Designing a minibinder for a bacterial flavin reductase like domain-containing protein

The target is a bacterial flavin reductase like domain-containing protein, with this sequence: MDGEIQAARREVSQPQQMPQLPGSPKELEGVEQALLALSYGVHVIGSRSSDGTLNAMLADWVMQVSFKPRLIAVAIENDARTLRFIRETNAFTVNLLHEKDGPEIARKVVMPSEGSKVRGRSEEAAAKVIDKLAEIPYGLHKSGCPVLDKGLGWIACQAEQFFPAGDHTIVVGRCVEGERLRPGEMLIERDLGWEYGG

We start from this 79-residue minibinder: SRRRLRELAEQLRRQLAELMQRIRGGGPPTREQFEEAIALFDQASEASSFHSDDSDDDSVTLRFLRRIFLRLLIWINNQ

A model of the two together, with the target as the first chain:
Amino acid sequence: MDGEIQAARREVSQPQQMPQLPGSPKELEGVEQALLALSYGVHVIGSRSSDGTLNAMLADWVMQVSFKPRLIAVAIENDARTLRFIRETNAFTVNLLHEKDGPEIARKVVMPSEGSKVRGRSEEAAAKVIDKLAEIPYGLHKSGCPVLDKGLGWIACQAEQFFPAGDHTIVVGRCVEGERLRPGEMLIERDLGWEYGG
Amino acid sequence: SRRRLRELAEQLRRQLAELMQRIRGGGPPTREQFEEAIALFDQASEASSFHSDDSDDDSVTLRFLRRIFLRLLIWINNQ
Repeated sequence: MDGEIQAARREVSQPQQMPQLPGSPKELEGVEQALLALSYGVHVIGSRSSDGTLNAMLADWVMQVSFKPRLIAVAIENDARTLRFIRETNAFTVNLLHEKDGPEIARKVVMPSEGSKVRGRSEEAAAKVIDKLAEIPYGLHKSGCPVLDKGLGWIACQAEQFFPAGDHTIVVGRCVEGERLRPGEMLIERDLGWEYGG
Repeated sequence: SRRRLRELAEQLRRQLAELMQRIRGGGPPTREQFEEAIALFDQASEASSFHSDDSDDDSVTLRFLRRIFLRLLIWINNQ
């Protein structure tokens, strides 16, 4: 009966699943309600593949975790392109979005220009590289990772450790360089929004 | 009113579930699906910002839906 077993049953690695939605609002448990109270800044993680392809990822699960050495932690979805790039080059940037122009930047990262790559496309479509940075002014750090020209500031990091954390991986990076670009406050997740139709 | 807020929360939940199902069951997400997710996120954000009473179940539900929309947008963008 089980003579020819499919590869999927042989513990083939599965991509991370789309976020889950509970069946009704009454299913929000006390833990879920408490987690809603956590506050996060909004960041863009810059990365570069070993072949020089650049990427930008919107991220809110970012925190400093050590003073000596200065370490920052970023929780990244297991199937994220950015995680793959960081594993290849051990480099990334943390670009802190500013409260004033951060929402515009976040929108461009999330919904890039025409020709955006969409998961599951054919091999021909997969050859098109989505340039999330096409409309976002940036420069390159000497690591090759993008640093946004605008924002509250940036931190260039060397990835030192990767910790499995359920459907995410925590990347711990050593802060090797950085700059505060302007006065003001960081964009926080509670205030994140995108202009609608207007 | 609380009735309108509840109806909005239920509507947004249904729209989110339908969007997620289309993405899961179909091919790669389309530009229109990205735009739909953004519009739903903005609707949830606007509704939740007008209600500061954290003991209101519908207000908590709207903030939860907003966060799920954000996770969905990040997940789609990470592919």

All the structures and binding effects you will meet here are computed predictions, not measurements.

1. The variant with R31D, W75Y and Q79H is predicted to lose affinity for the target. In the starting binder, R31 on helix 2 hydrogen-bonds to the backbone of target P112, and W75 on helix 3 lies against target Q17, M18, P19 and E77. Q79, at the binder's tip, only grazes the target. The variant has no reliable bound structure, and we can't separate the three changes. The start remains our working design.

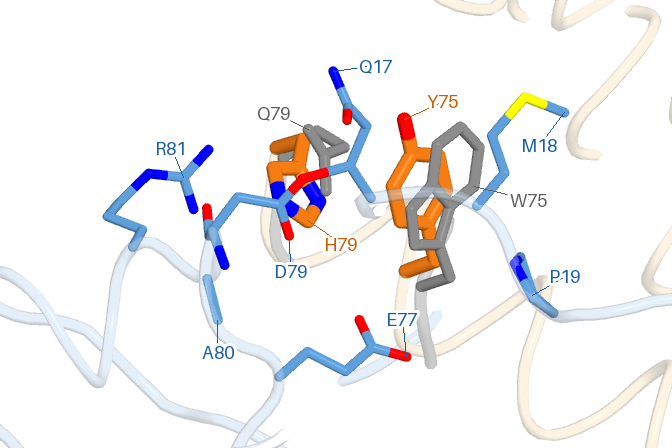
W75Y and Q79H near target Q17, M18, P19, E77, D79 and R81, with old side chains gray, new ones orange and target residues blue. In every panel, a dashed line is a polar contact in that particular model; some don't hold up in repeat predictions, and the text doesn't count them.

2. I'd call R13L, M20Q and R24A, together on helix 1, about neutral for predicted binding. L13 trades arginine's hydrogen bonds to the backbone of target P22 and G23 for packing on S24 and P25. Q20 still meets target M18 and L21 and adds a hydrogen bond to the P19 backbone, while A24 nearly lets go of M18. Gains and losses may cancel, and we keep the working design.

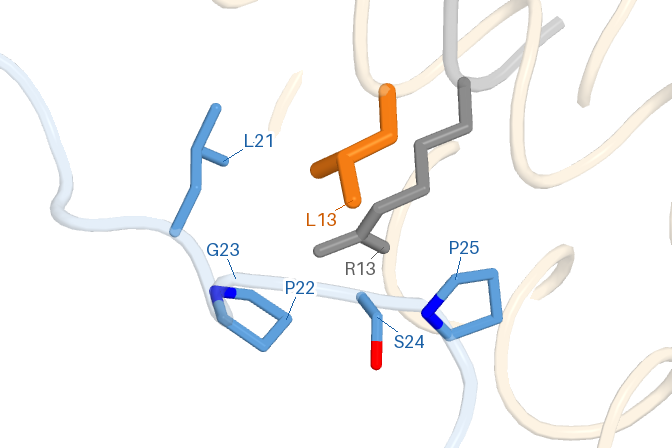
R13L beside target L21, P22, G23, S24 and P25.

3. If R71Q, I74M and N78Y were made on helix 3, binding would probably be compromised. Glutamine lacks the charge for R71's salt bridge to target D60, and tyrosine is far bulkier than N78, which sits against target M57 and A80 and hydrogen-bonds to E77. I74 has little contact to lose. Charge or bulk could be responsible, but we have no trustworthy complex to check, and none of these changes stays.

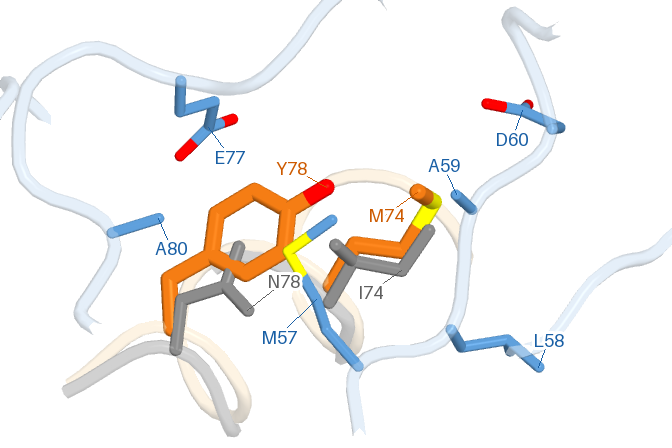
N78Y and I74M with target M57, L58, D60, E77 and A80.

4. Relative to the working design, L73A is predicted to disfavor complex formation. This helix 3 leucine rests against target V110 and W194, and with alanine the binder finds no convincing placement. A methyl group presumably can't fill the hydrophobic space between those two residues, so we keep the leucine.

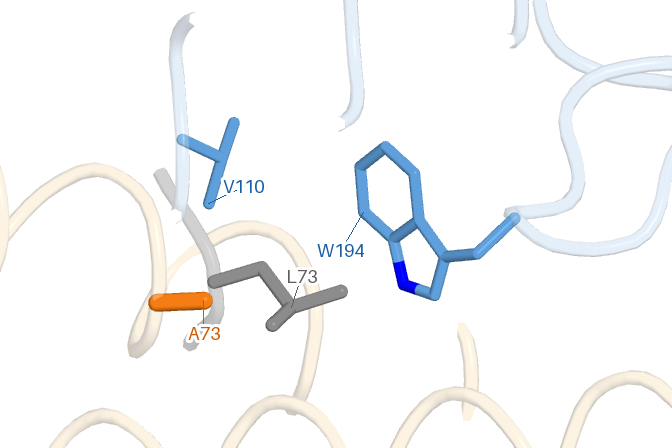
L73A alongside target V110 and W194.

5. In terms of predicted binding, R31Y, R71M and N77I make the binder far inferior to the working design. Besides removing the arginines that engage target P112 and D60, they replace N77, which hydrogen-bonds to target K132 and the backbone of V109 and V110. Isoleucine's side chain can't make such bonds. Lost polar pairing is a plausible cause, though no dependable structure emerges and we can't single out one change. We drop them all.

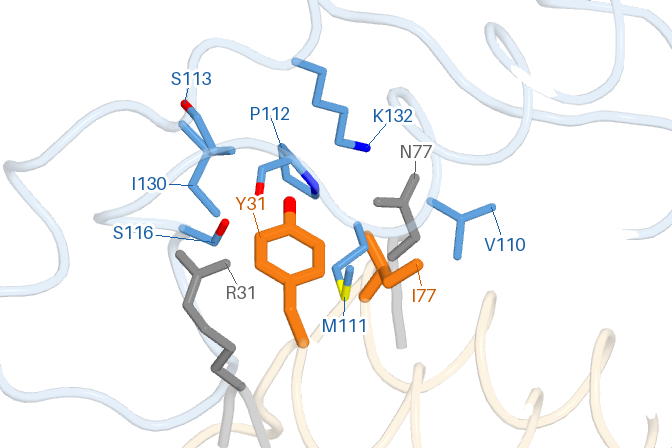
N77I and R31Y, with the variant laid onto the earlier design's pose, near target V110, M111, P112 and K132.

6. When you put N78D into the binder, predicted affinity rises sharply. Near the end of helix 3, the asparagine hydrogen-bonds to target E77, an acid. The aspartate instead hydrogen-bonds to target N55 and T82, including the T82 backbone, and forms a salt bridge with K132. It stays against target M57, and its own backbone bonds to that of R81. My reading is that this site, lined with hydrogen-bond donors and basic residues, suits a small carboxylate. This becomes the working design.

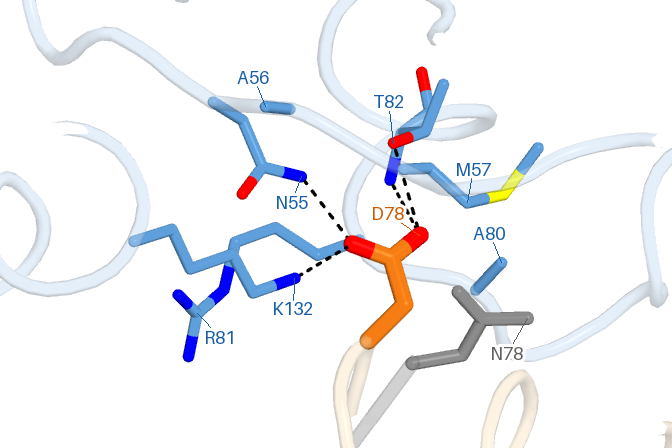
N78D among target N55, M57, A80, R81, T82 and K132.

7. The variant with I23M, F64M and R71Q is expected to lose affinity for the target. M23 on helix 1 picks up target M18, and M64 on helix 3 meets the same target residues as the phenylalanine, P22, L28 and L36. Q71, however, gives up the salt bridge to target D60 and the packing on W61. That is my main suspect, although R71Q is never tested alone. The working design stands.

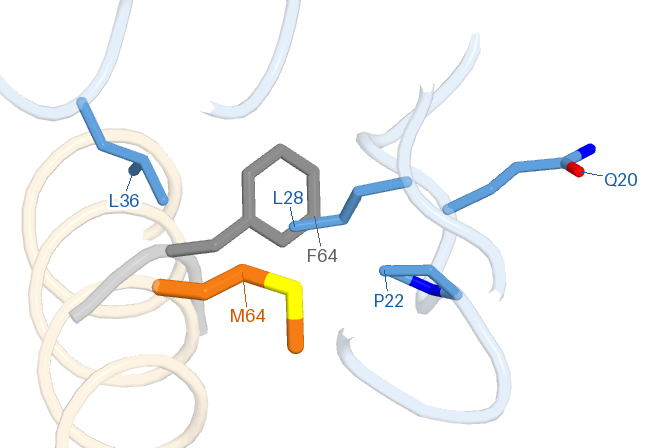
F64M next to target Q20, P22, L28 and L36.

8. I'd call F41K, R63L and F64E a heavy loser for predicted binding. Binder R63 only brushes target L36, but F41 on helix 2 covers target L192 and W194, and F64 occupies the patch around L28 and L36. Putting charges on both hydrophobic surfaces probably costs a great deal, because charged groups resist leaving water. The variant yields no credible complex, and we set it aside.

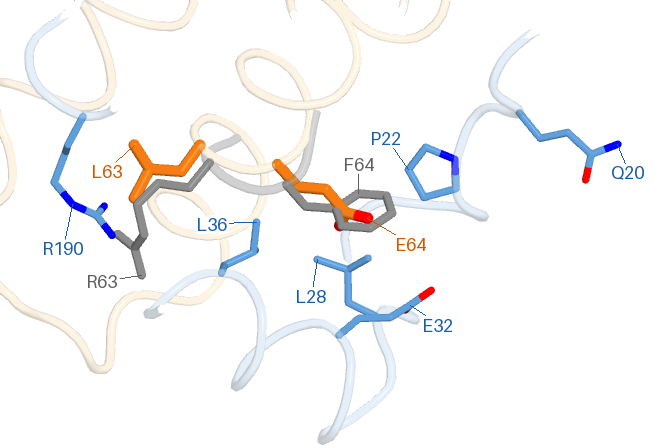
F64E and R63L with target P22, L28, E32, L36 and R190.

9. If F41V alone were made, binding would probably be badly compromised. The shorter valine still touches target W194 but no longer reaches L192. Next door, binder D42 moves its hydrogen bonding from the side chain of target W194 to the nearby backbone. In this setting the smaller residue may leave the hydrophobic patch underfilled, and the working design keeps F41.

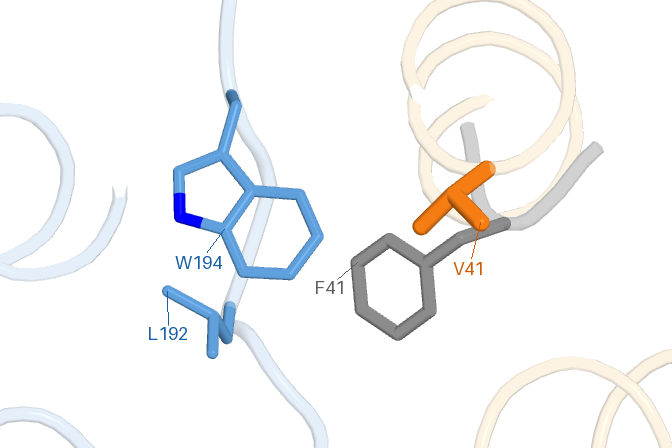
F41V facing target L192 and W194.

10. Relative to the working design, M20Q seems to leave predicted complex formation about unaffected. Glutamine is close to methionine in length and lies against the same target residues, M18 and L21, which may be enough here. Contacts elsewhere come and go with no clear net benefit, so we stay with methionine.

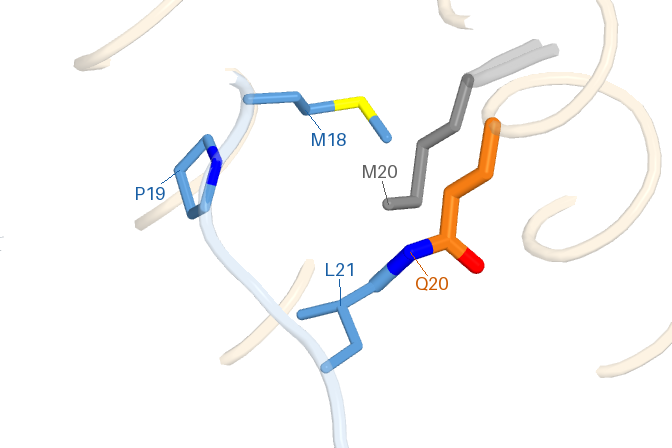
M20Q against target M18, P19 and L21.

11. In terms of predicted binding, Q21R, I38M and F41V make the binder superior to the working design. Position 21 on helix 1 has no lasting target contact before or after. On helix 2, M38 meets target M111 and W194 as isoleucine does, and V41 again keeps W194 without L192. Binder E35 gains a salt bridge to target R107, and D42 settles against G193. Since F41V alone fares badly, its companions apparently compensate. Perhaps the flexible methionine repacks around W194, but nothing isolates that change. All three join N78D in the working design.

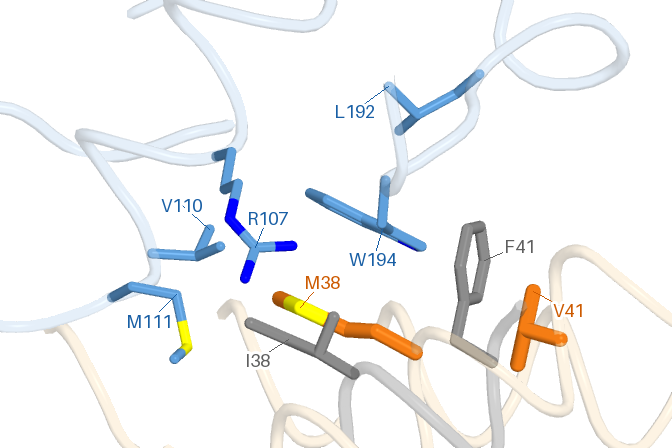
I38M and F41V with target R107, V110, M111, L192 and W194.

12. When you put L16F, V60T and Q79V into the binder, predicted affinity falls steeply. L16 on helix 1 leans on target L21, where a larger ring might not fit. V60 on helix 3 skims target L28, Q33 and L36, and Q79 skims target D79 and R81. With no reliable placement for the variant, the cause stays open, and we take none of these forward.

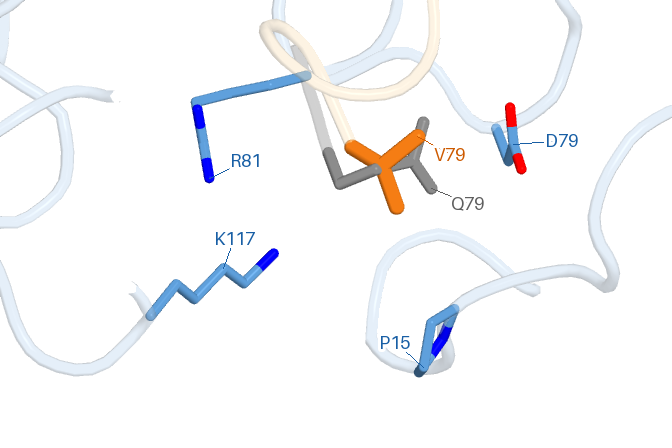
Q79V near target P15, D79, R81 and K117.

13. The V60A variant is predicted to lose a great deal of affinity, and it has no convincing bound structure. The valine's faint contacts with target L28, Q33 and L36 don't explain so large an effect. It may help seat helix 3, since the preceding design also replaces it and fares poorly, but that is a guess. V60 stays.

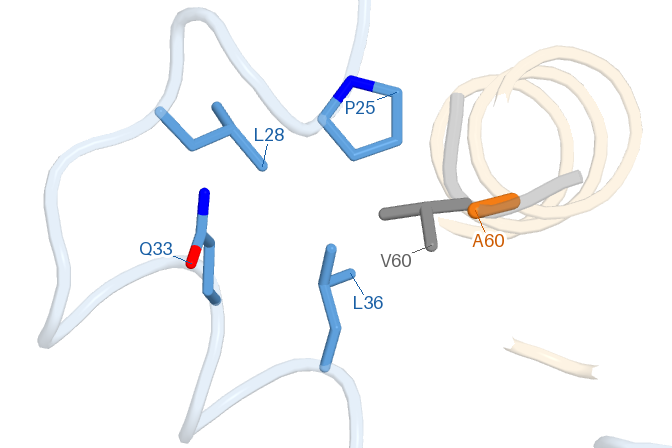
V60A beside target P25, L28, Q33 and L36.

14. I'd call R31D, on its own this time, a big loser for predicted binding. The arginine lies along target M111 and hydrogen-bonds to the P112 backbone. Aspartate is shorter, can't donate that bond, and might be repelled by target E114 nearby. No dependable complex is found, so this is inference, but it fits the earlier losses by designs that replace R31. We keep the arginine.

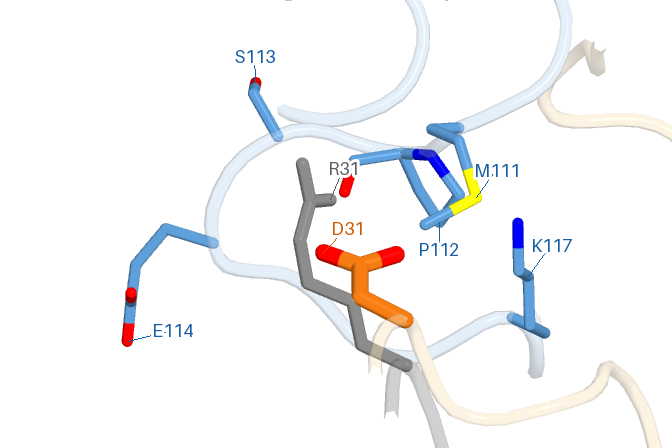
R31D, with the variant laid onto the earlier design's pose, near target M111, P112, S113, E114 and K117.

15. If M20Q were made in the current working design, binding would probably be severely compromised. Q20 still lies against target M18 and L21, so the local contacts don't account for it. Farther away, binder E35 loses its salt bridge to target R107, and binder R66 stops packing on target E189. The same change is neutral in design 10, so its effect seems to depend on the rest of the binder. We keep M20.

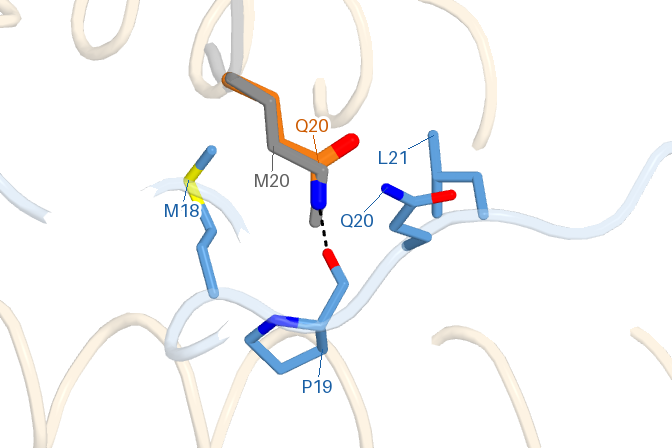
M20Q with target M18, P19, Q20 and L21.

The best overall is design 11, which carries Q21R, I38M, F41V and N78D. It has a confidently modelled interface and is predicted to bind far better than the start. Here is its sequence: SRRRLRELAEQLRRQLAELMRRIRGGGPPTREQFEEAMALVDQASEASSFHSDDSDDDSVTLRFLRRIFLRLLIWINDQ

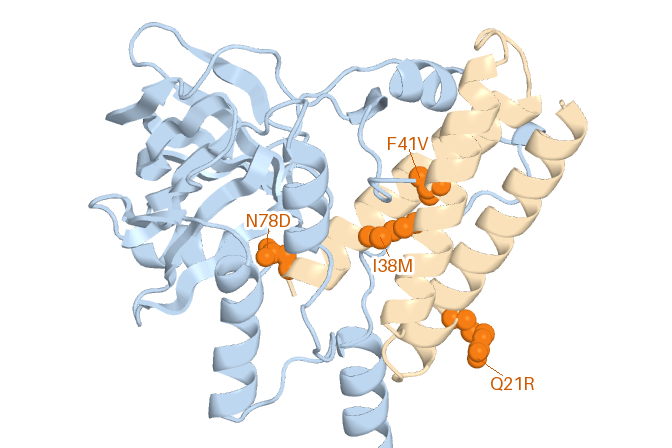
The final complex, with the target pale blue, the binder pale orange and the side chains that differ from the start as orange spheres.

So what does this target want? The predictions favor a binder whose helix 3 combines polar anchors with hydrophobic packing. The clearest gain is a small acid at binder position 78, hydrogen-bonding to target N55 and T82. The predictions also favor arginine at 31 for the target's P112 backbone and, on evidence from combined changes, arginine at 71 for target D60 and asparagine at 77 for the V110 backbone. Binder R66 and R67 pair with target E189, and binder D42 bonds to the backbone of target W194 and E195, though these three go untested.

For packing, the predictions favor leucine at 73 against target V110 and W194, a large nonpolar residue at 64 against target L28 and L36, and nonpolar side chains at 38 and 41 around target W194. Valine at 41 is favored only in the company of M38 and R21. They argue against charges at 41 and 64 together, an acid at 31, and alanine at 73 or 60. Methionine is the safer choice at 20, where a change that looks harmless in one binder is predicted to be costly in a close relative.